User: The target is the transcription antitermination factor NusB from Erysipelothrix sp., and the starting design is a 64-residue minibinder. How does it sit on the target?

Target: MIRQNERENAMIYLYQMLVKAEAKIEDILGDDGLLSDDFSGVIDNVLENIRNYRTLLDQQLIDWTFERLGFIEQAILLLALAEQKVLDTPKSVIIDEAIILSKKFSDEDSYKLVNATLDKVIQ

Starting design: MSLLEEFLDAAKEFDEKLKKGELTKEDIEEFTNKFQKLLSNVITKEEFIKGVKYYDKFMKYLKR

The predicted pose of the binder on its target:
Amino acid sequence: MIRQNERENAMIYLYQMLVKAEAKIEDILGDDGLLSDDFSGVIDNVLENIRNYRTLLDQQLIDWTFERLGFIEQAILLLALAEQKVLDTPKSVIIDEAIILSKKFSDEDSYKLVNATLDKVIQ
Amino acid sequence: MSLLEEFLDAAKEFDEKLKKGELTKEDIEEFTNKFQKLLSNVITKEEFIKGVKYYDKFMKYLKR
């Protein structure tokens, strides 16, 4: 079963945190914004490890820093790193799903940066 | 007018000022406040996508 909706909700949750929005995800998406148990755990992992993940991503970004990325790109990269750690999702699945998220939510060229960065950072 | 339409109107005005080099700190604050207002209400994913594409695009330029 494809977990695309669960990843979307988790990415949106991270986006709100990164932009420091006051509203909770359920307040902006209602019932469509519910987090699964698995992706609630992924979110917790991001929160606990965000500094480490930023450092790893900064090391792999060429000509960019993590802080200069769009907030959607930031959320997608953090989600992918945490999903690998928490759920042991295969690298190819993580990258394919991150590309889908980037094409849906970000600029038309963002997937190139997402693909290249995750290919380097995910073992 | 919907909150999304209010935000999109603000985004158009913001873009015009950006192109002219006329953005002020107050313009940025107003634009961000309109986005936060949008996110403070129940919206669909389609509305979320439209809002974030404009907001992220402009914030990336400002972070440079």
């Amino acid at each position: 079963m494809i977990r695309q909706n669960e990843r979307e909700n988790a990415m949106i949750y991270l986006y709100q945190m990164l932009v420091k929005a006051e509203a909770k995800i359920e307040d902006i998406l209602g019932d469509d914004g519910l987090l699964s148990d698995d992706f609630s755990g992924v979110i917790d992992n991001v929160l606990e490890n965000i500094r480490n993940y930023r450092t790893l991503l900064d090391q792999q970004l060429i000509d960019w820093t993590f802080e200069r990325l769009g907030f959607i790109e930031q959320a997608i990269l953090l989600l992918a790193l945490a999903e690998q750690k928490v759920l042991d999702t295969p690298k190819s699945v993580i990258i394919d799903e991150a590309i889908i998220l980037s094409k849906k939510f970000s600029d038309e060229d963002s997937y190139k940066l997402v693909n290249a960065t995750l290919d380097k950072v995910i073992q | 007018m919907s909150l999304l339409e209010e935000f999109l109107d603000a985004a158009k005005e913001f873009d015009e000022k950006l192109k002219k080099g006329e953005l002020t700190k107050e313009d940025i604050e107003e634009f961000t406040n309109k986005f936060q207002k949008l996110l403070s209400n129940v919206i669909t994913k389609e509305e979320f996508i439209k809002g974030v594409k404009y907001y992220d695009k402009f914030m990336k330029y400002l972070k440079r």

Model: Mainly through its third helix. Binder Phe48, Ile49 and Val52 cover a patch formed by target Ile12, Tyr15, Ile72 and Phe105, flanked by polar contacts from binder Lys45, Asp56 and Lys60. The binder's second helix and the following loop lie along target Tyr15, Val19 and Ile28. All structures and binding changes here are computed predictions, not experimental observations.

User: What does Asp56→Ala do?

Model: Binder Asp56, in helix 3, hydrogen-bonds to target Tyr15 and to the backbone of target Phe71 and Ile72. The mutant ranks far worse than the starting design and is set aside. No reliable bound arrangement emerges, probably because a methyl group cannot replace a carboxylate that ties several target groups together.

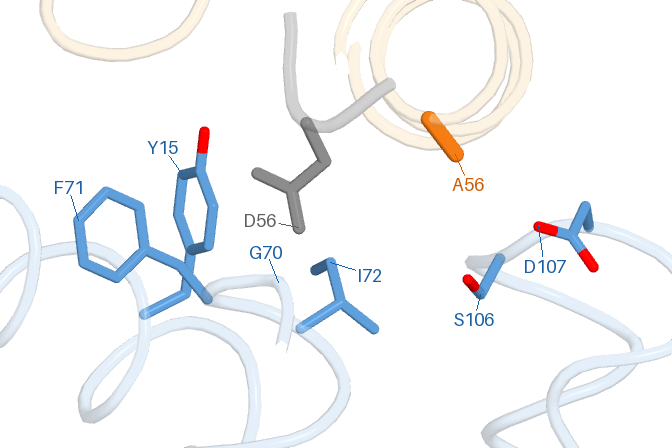
Asp56→Ala beside target Tyr15, Phe71 and Ile72, with the old side chain gray, the new one orange and target residues blue. In every panel, a dashed line is a polar contact in that particular model; a bond that most other predictions lack is treated as absent in the text.

User: And Arg64→Gln?

Model: Arg64, the binder's last residue, only grazes target Arg68. Predicted affinity increases, making this the best design so far. The glutamine brushes target Trp64 and Arg68, while two packing contacts elsewhere disappear. The contacts don't explain the gain, though removing a positive charge near a target arginine may ease repulsion.

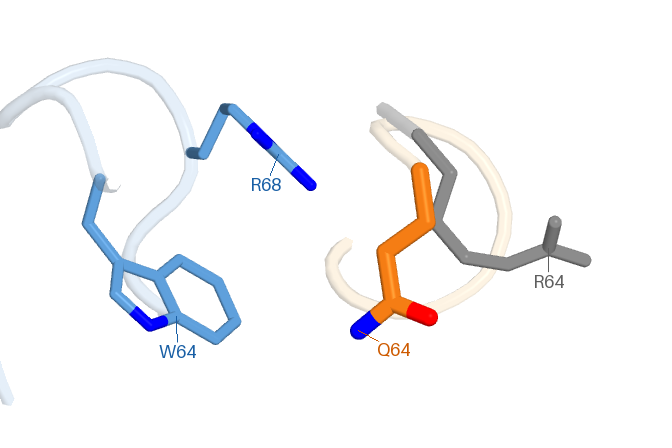
Arg64→Gln near target Trp64 and Arg68.

User: What about Asn41→Ala, Ile49→Ala, Tyr55→His and Lys63→Ile together?

Model: Binder Asn41, in the loop, hardly reaches target Ile28. In helix 3, Ile49 rests on target Lys104 and Phe105, Tyr55 lies against target Phe71, and Lys63 hydrogen-bonds to the backbone of target Glu67 and Leu69. This mutant ranks far worse and is dropped. Binder Ala49 keeps only target Phe105, His55 switches to a hydrogen bond with target Tyr15, and Ile63 has no lasting contact. Binder Asp56 also loses its bond to that tyrosine. Several losses probably add up, and no single change can be blamed.

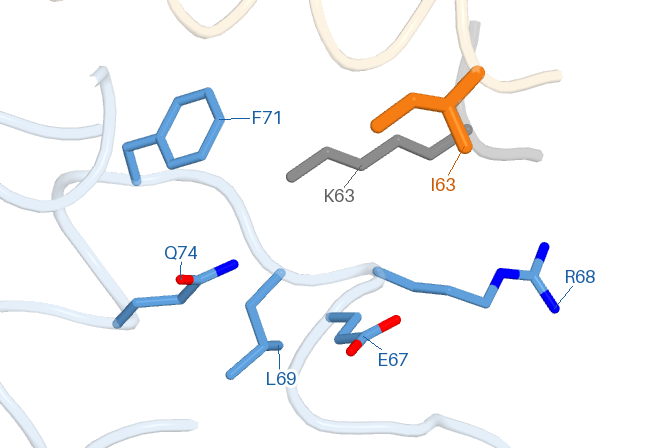
Lys63→Ile with target Glu67, Arg68 and Leu69.

User: How does the set Phe35→His, Gln36→Ile, Val42→Asn and Tyr55→Phe fare?

Model: In binder helix 2, Phe35 leans on target Tyr15 and Gln36 hydrogen-bonds to the backbone of target Val19. Binder Val42 skims the target loop around Ile28, and binder Tyr55 meets target Phe71. Predicted affinity is about unchanged, so the changes are not kept. His35 both touches and hydrogen-bonds to target Tyr15, Ile36 meets target Lys20, and Phe55 covers target Val19 and Phe71. Binder Asp56 loses its bond to target Tyr15, so gains and losses may cancel.

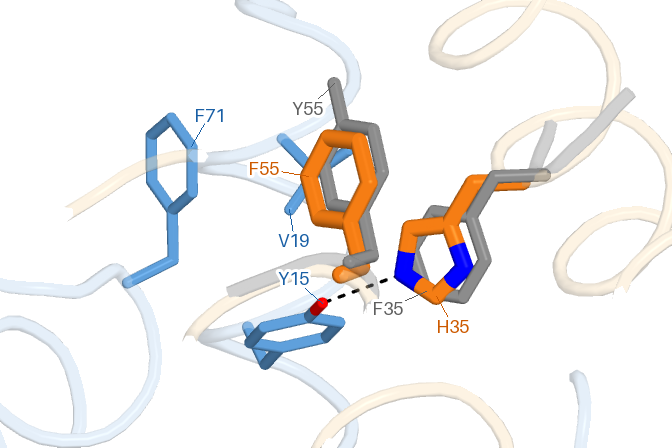
Tyr55→Phe and Phe35→His with target Tyr15, Val19 and Phe71.

User: What comes of Ile43→Phe, Thr44→Glu, Lys45→Asp and Asp56→Val?

Model: In the binder loop, Ile43 pairs backbones with target Ile28, and Thr44 lightly touches target Leu29. Binder Lys45 forms a salt bridge with target Glu8 and hydrogen bonds with target Asn5 and Asn9, while binder Asp56 holds the target backbone at Phe71 and Ile72. Predicted affinity decreases sharply, and the mutant is discarded. It cannot be placed on the target with confidence. Losing Asp56 might be enough, and an aspartate facing target Glu8 probably adds repulsion.

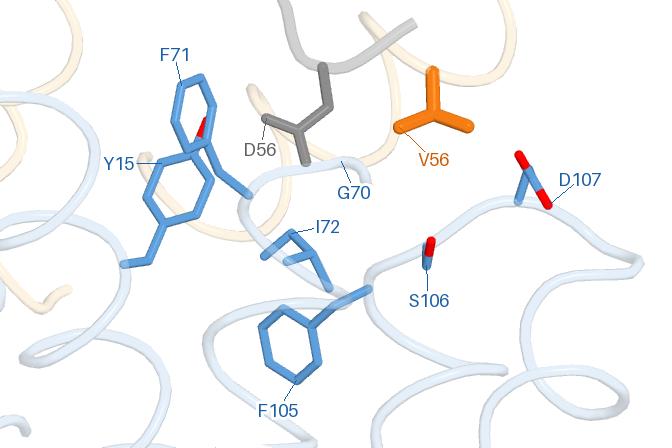
Asp56→Val, laid onto the earlier design's pose, with target Tyr15, Phe71 and Ile72.

User: What about Ile49→Glu alone?

Model: Binder Ile49 sits against target Lys104 and Phe105. The mutant ranks worse, so isoleucine stays. Glutamate keeps the phenylalanine contact but loses the lysine, forming no salt bridge despite the opposite charge. This spot seems to prefer a nonpolar side chain.

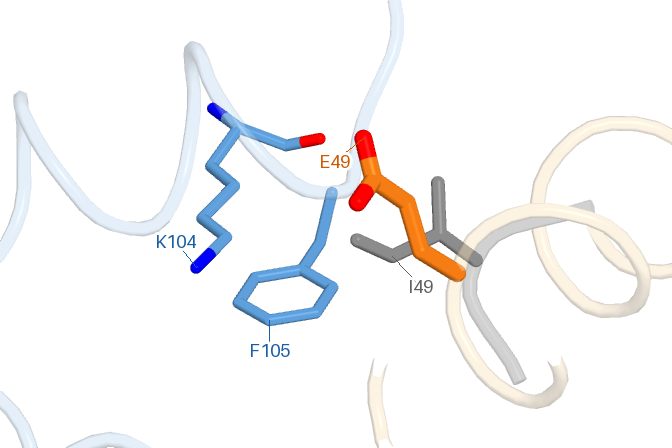
Ile49→Glu beside target Lys104 and Phe105.

User: And Lys45→Arg?

Model: Early in helix 3, binder Lys45 bonds to target Asn5, Glu8 and Asn9 and lies along target Ile12 and Leu29. Predicted affinity decreases greatly, and lysine is retained. Arginine still reaches target Glu8 and Asn9 but gives up the other contacts. Binder Ile43 and Asp56 each lose a hydrogen bond too. The charge is the same, so the bulkier end of arginine probably fits poorly and shifts the binder.

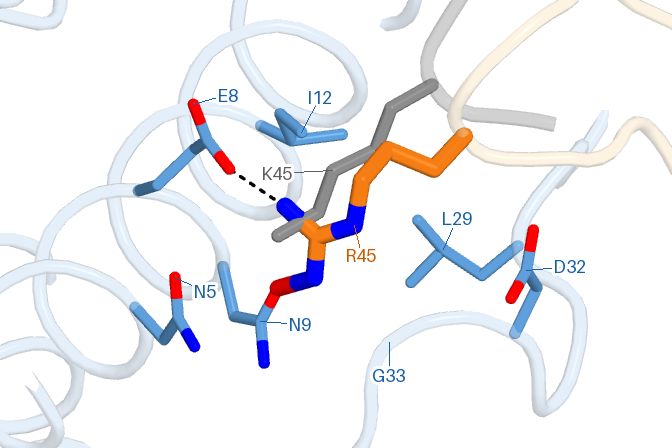
Lys45→Arg among target Asn5, Glu8, Asn9, Ile12 and Leu29.

User: What happens with Phe48→Trp?

Model: Binder Phe48, in helix 3, nestles among target Ile12, Tyr15, Ile28, Ile72 and Phe105. The ranking hardly moves, and the change is not adopted. Tryptophan keeps most of these partners, trading target Ile28 for a hydrogen bond to target Gln16, while binder Ile49 loses target Lys104. The patch apparently accepts a larger ring without rewarding it.

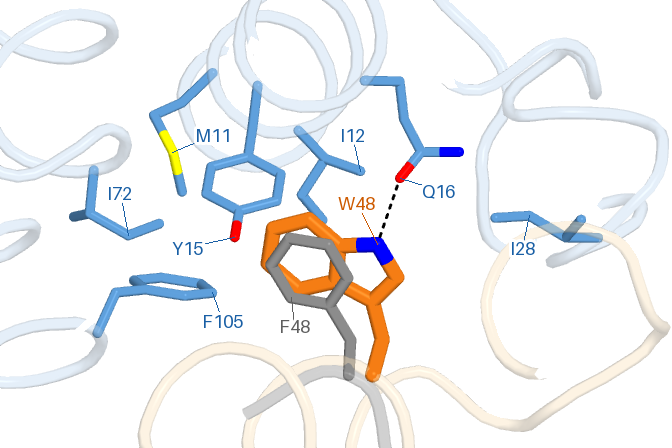
Phe48→Trp among target Ile12, Tyr15, Gln16, Ile72 and Phe105.

User: How about Phe35→Ile, Val42→Met, Val52→Phe and Asp56→Leu?

Model: Binder Phe35 touches target Tyr15, and Val42 skims the target loop. In helix 3, Val52 fits against target Tyr15 and Ile72, one turn from the hydrogen bonds of binder Asp56. The mutant ranks far worse and is rejected. No dependable complex is predicted, as with the other Asp56 replacements, though crowding by the new ring at 52 could contribute.

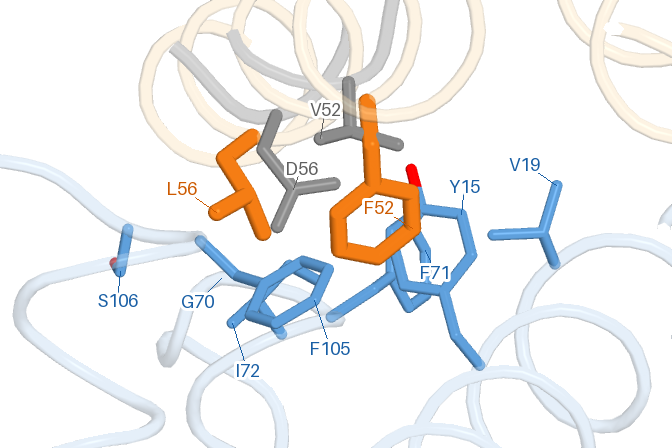
Asp56→Leu and Val52→Phe, laid onto the earlier design's pose, with target Tyr15, Phe71 and Ile72.

User: What does Tyr55→Trp do?

Model: Binder Tyr55 lies against the ring of target Phe71. There is a large decrease in predicted affinity, so tyrosine stays. Tryptophan instead contacts and hydrogen-bonds to target Tyr15, which loses its packing with binder Phe35 and its bond to binder Asp56. That bond also vanishes in the Phe55 mutant that ranks level, so leaving target Phe71 may matter more.

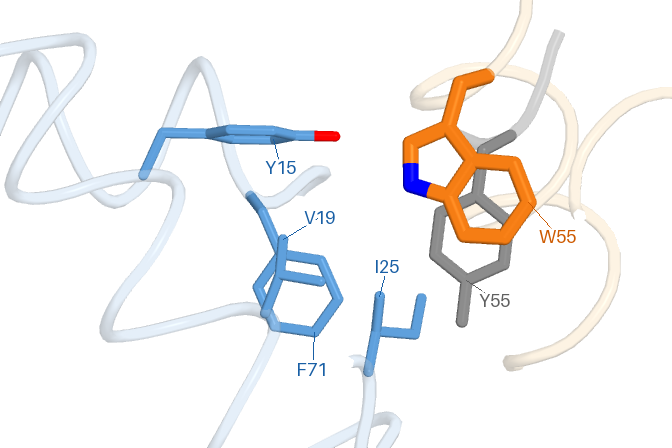
Tyr55→Trp with target Tyr15, Val19 and Phe71.

User: And Thr44→Tyr?

Model: Binder Thr44, just before helix 3, makes only glancing contact with target Leu29. The mutant ranks far worse and is not kept. Tyrosine finds no stable partner, binder Ile43 loses its backbone bond to target Ile28, and binder Lys45 comes away from target Ile12 and Leu29. Threonine often caps the start of a helix, so it may be holding its neighbours in position.

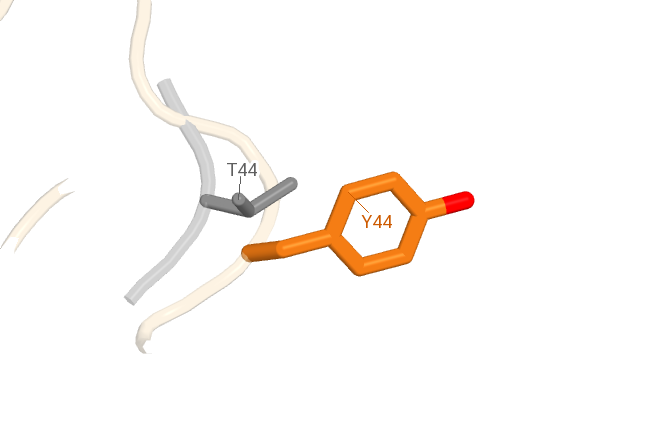
Thr44→Tyr, with no target residue close enough to be drawn.

User: What about Leu39→Ile?

Model: In the best design so far, Leu39 of helix 2 touches target Lys20 and hydrogen-bonds to it through the backbone. Predicted affinity decreases, and leucine remains. Isoleucine contacts target Ala21 instead, and binder Phe48 loses target Ile28. Branching closer to the backbone may alter how the helix seats.

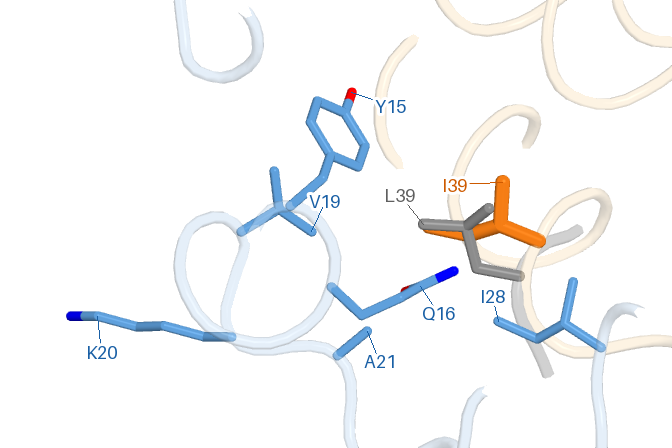
Leu39→Ile near target Lys20, Ala21 and Ile28.

User: How does Gln36→Glu fare?

Model: Binder Gln36 hydrogen-bonds to the backbone of target Val19. This one ranks far worse and is dropped. Glutamate makes no persistent contact with the target. It cannot donate a hydrogen bond to a backbone carbonyl as glutamine can, and its unpaired charge is probably unwelcome there.

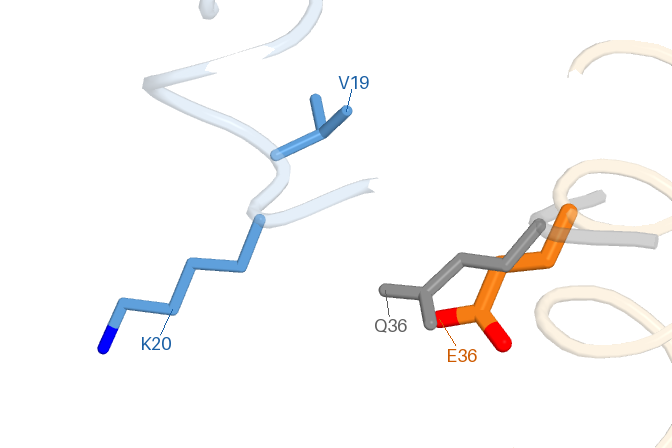
Gln36→Glu beside target Val19 and Lys20.

User: And Ile49→Lys?

Model: Binder Ile49 covers target Lys104 and Phe105. Predicted affinity decreases steeply, so isoleucine again stays. The new lysine still touches the phenylalanine but brings a positive charge close to target Lys104. Both charges fare poorly here, suggesting that lost nonpolar packing is a shared cost and repulsion an extra one.

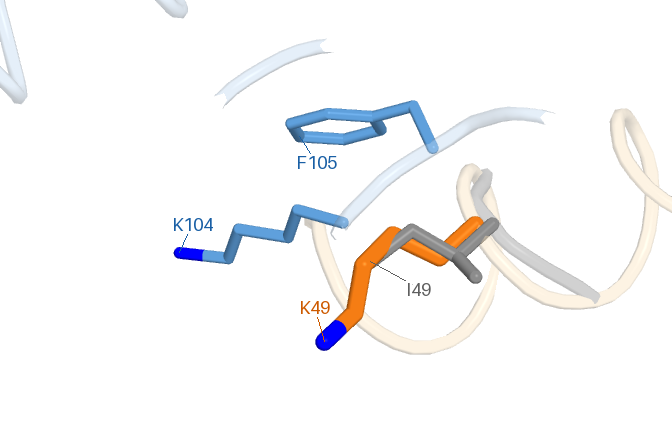
Ile49→Lys beside target Lys104 and Phe105.

User: What comes of Thr32→Asn, Val42→Lys, Ile43→Phe and Val52→Ala?

Model: Binder Thr32, in helix 2, has no regular target partner, and Val42 only skims the target loop. Ile43 rests on target Ile28 and pairs with its backbone, and Val52 touches target Tyr15 and Ile72. The mutant ranks better, and all four changes join Gln64 in the best design so far. Phe43 spreads over target Ile12, Gln16, Asp27 and Ile28, with backbone bonds to target Asp27 and Leu29. Lys42 lies against target Leu29, Ala52 keeps valine's partners, and Asn32 stays off the interface. A closer fit between the two loops is a plausible cause, but no change is tested alone.

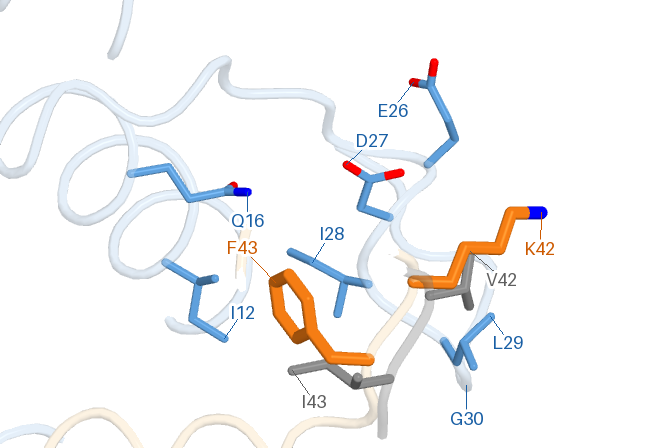
Ile43→Phe and Val42→Lys with target Ile12, Gln16, Asp27, Ile28 and Leu29.

User: What does Gln36→Ile do alone?

Model: Binder Gln36 still bonds to the backbone of target Val19. Predicted affinity increases, and the change is carried forward. Isoleucine gives up that bond and settles against target Lys20. Binder Phe35 and Leu39 both gain contact with target Val19, and Leu39 also with target Lys20, so helix 2 seems to sit more snugly. The same change appears in the earlier combination that ranks level, where its companions or the different background may mask a benefit.

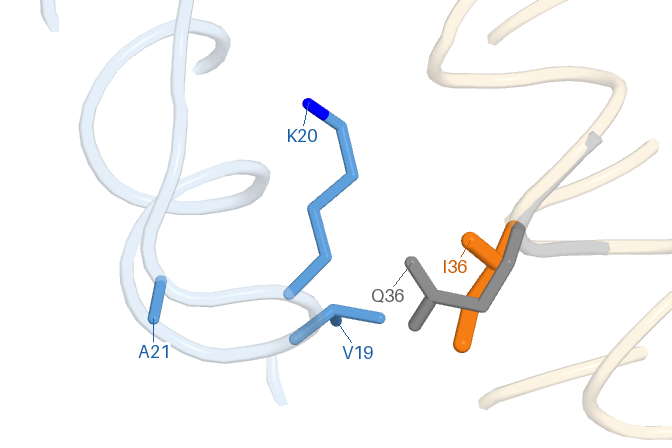
Gln36→Ile beside target Val19, Lys20 and Ala21.

User: Which design is best overall?

Model: The one carrying Thr32→Asn, Gln36→Ile, Val42→Lys, Ile43→Phe, Val52→Ala and Arg64→Gln. It ranks far better than the start, and its interface is predicted with confidence.

Final design: MSLLEEFLDAAKEFDEKLKKGELTKEDIEEFNNKFIKLLSNKFTKEEFIKGAKYYDKFMKYLKQ

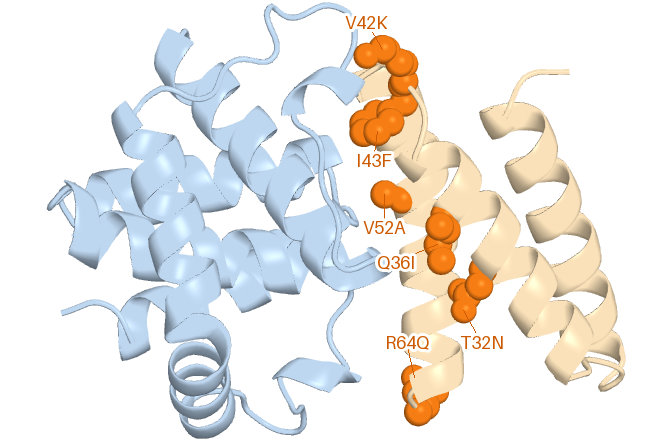
The whole final complex, with the target pale blue, the binder pale orange and side chains that differ from the start as orange spheres.

User: What does this target want from a binder?

Model: The predictions favor two precise polar anchors on helix 3: aspartate at 56, facing the backbone of target Phe71 and Ile72, and lysine at 45, facing target Asn5, Glu8 and Asn9. Around them, they favor nonpolar cover, with an aromatic ring at binder position 48, isoleucine at 49, a small side chain at 52, and a ring at 55 that stays on target Phe71.

In helix 2, they favor isoleucine at 36 and leucine at 39, near target Val19 and Lys20. In the binder loop they favor threonine at 44, along with lysine at 42 and phenylalanine at 43, though those two are supported only as part of a group. Glutamine is preferred to arginine at 64.

They argue against replacing binder Asp56, putting a charge at 49 or glutamate at 36, and introducing the bulkier Tyr44, Arg45 or Trp55. Even a conservative swap, or a change at a residue that scarcely meets the target, can greatly lower predicted affinity.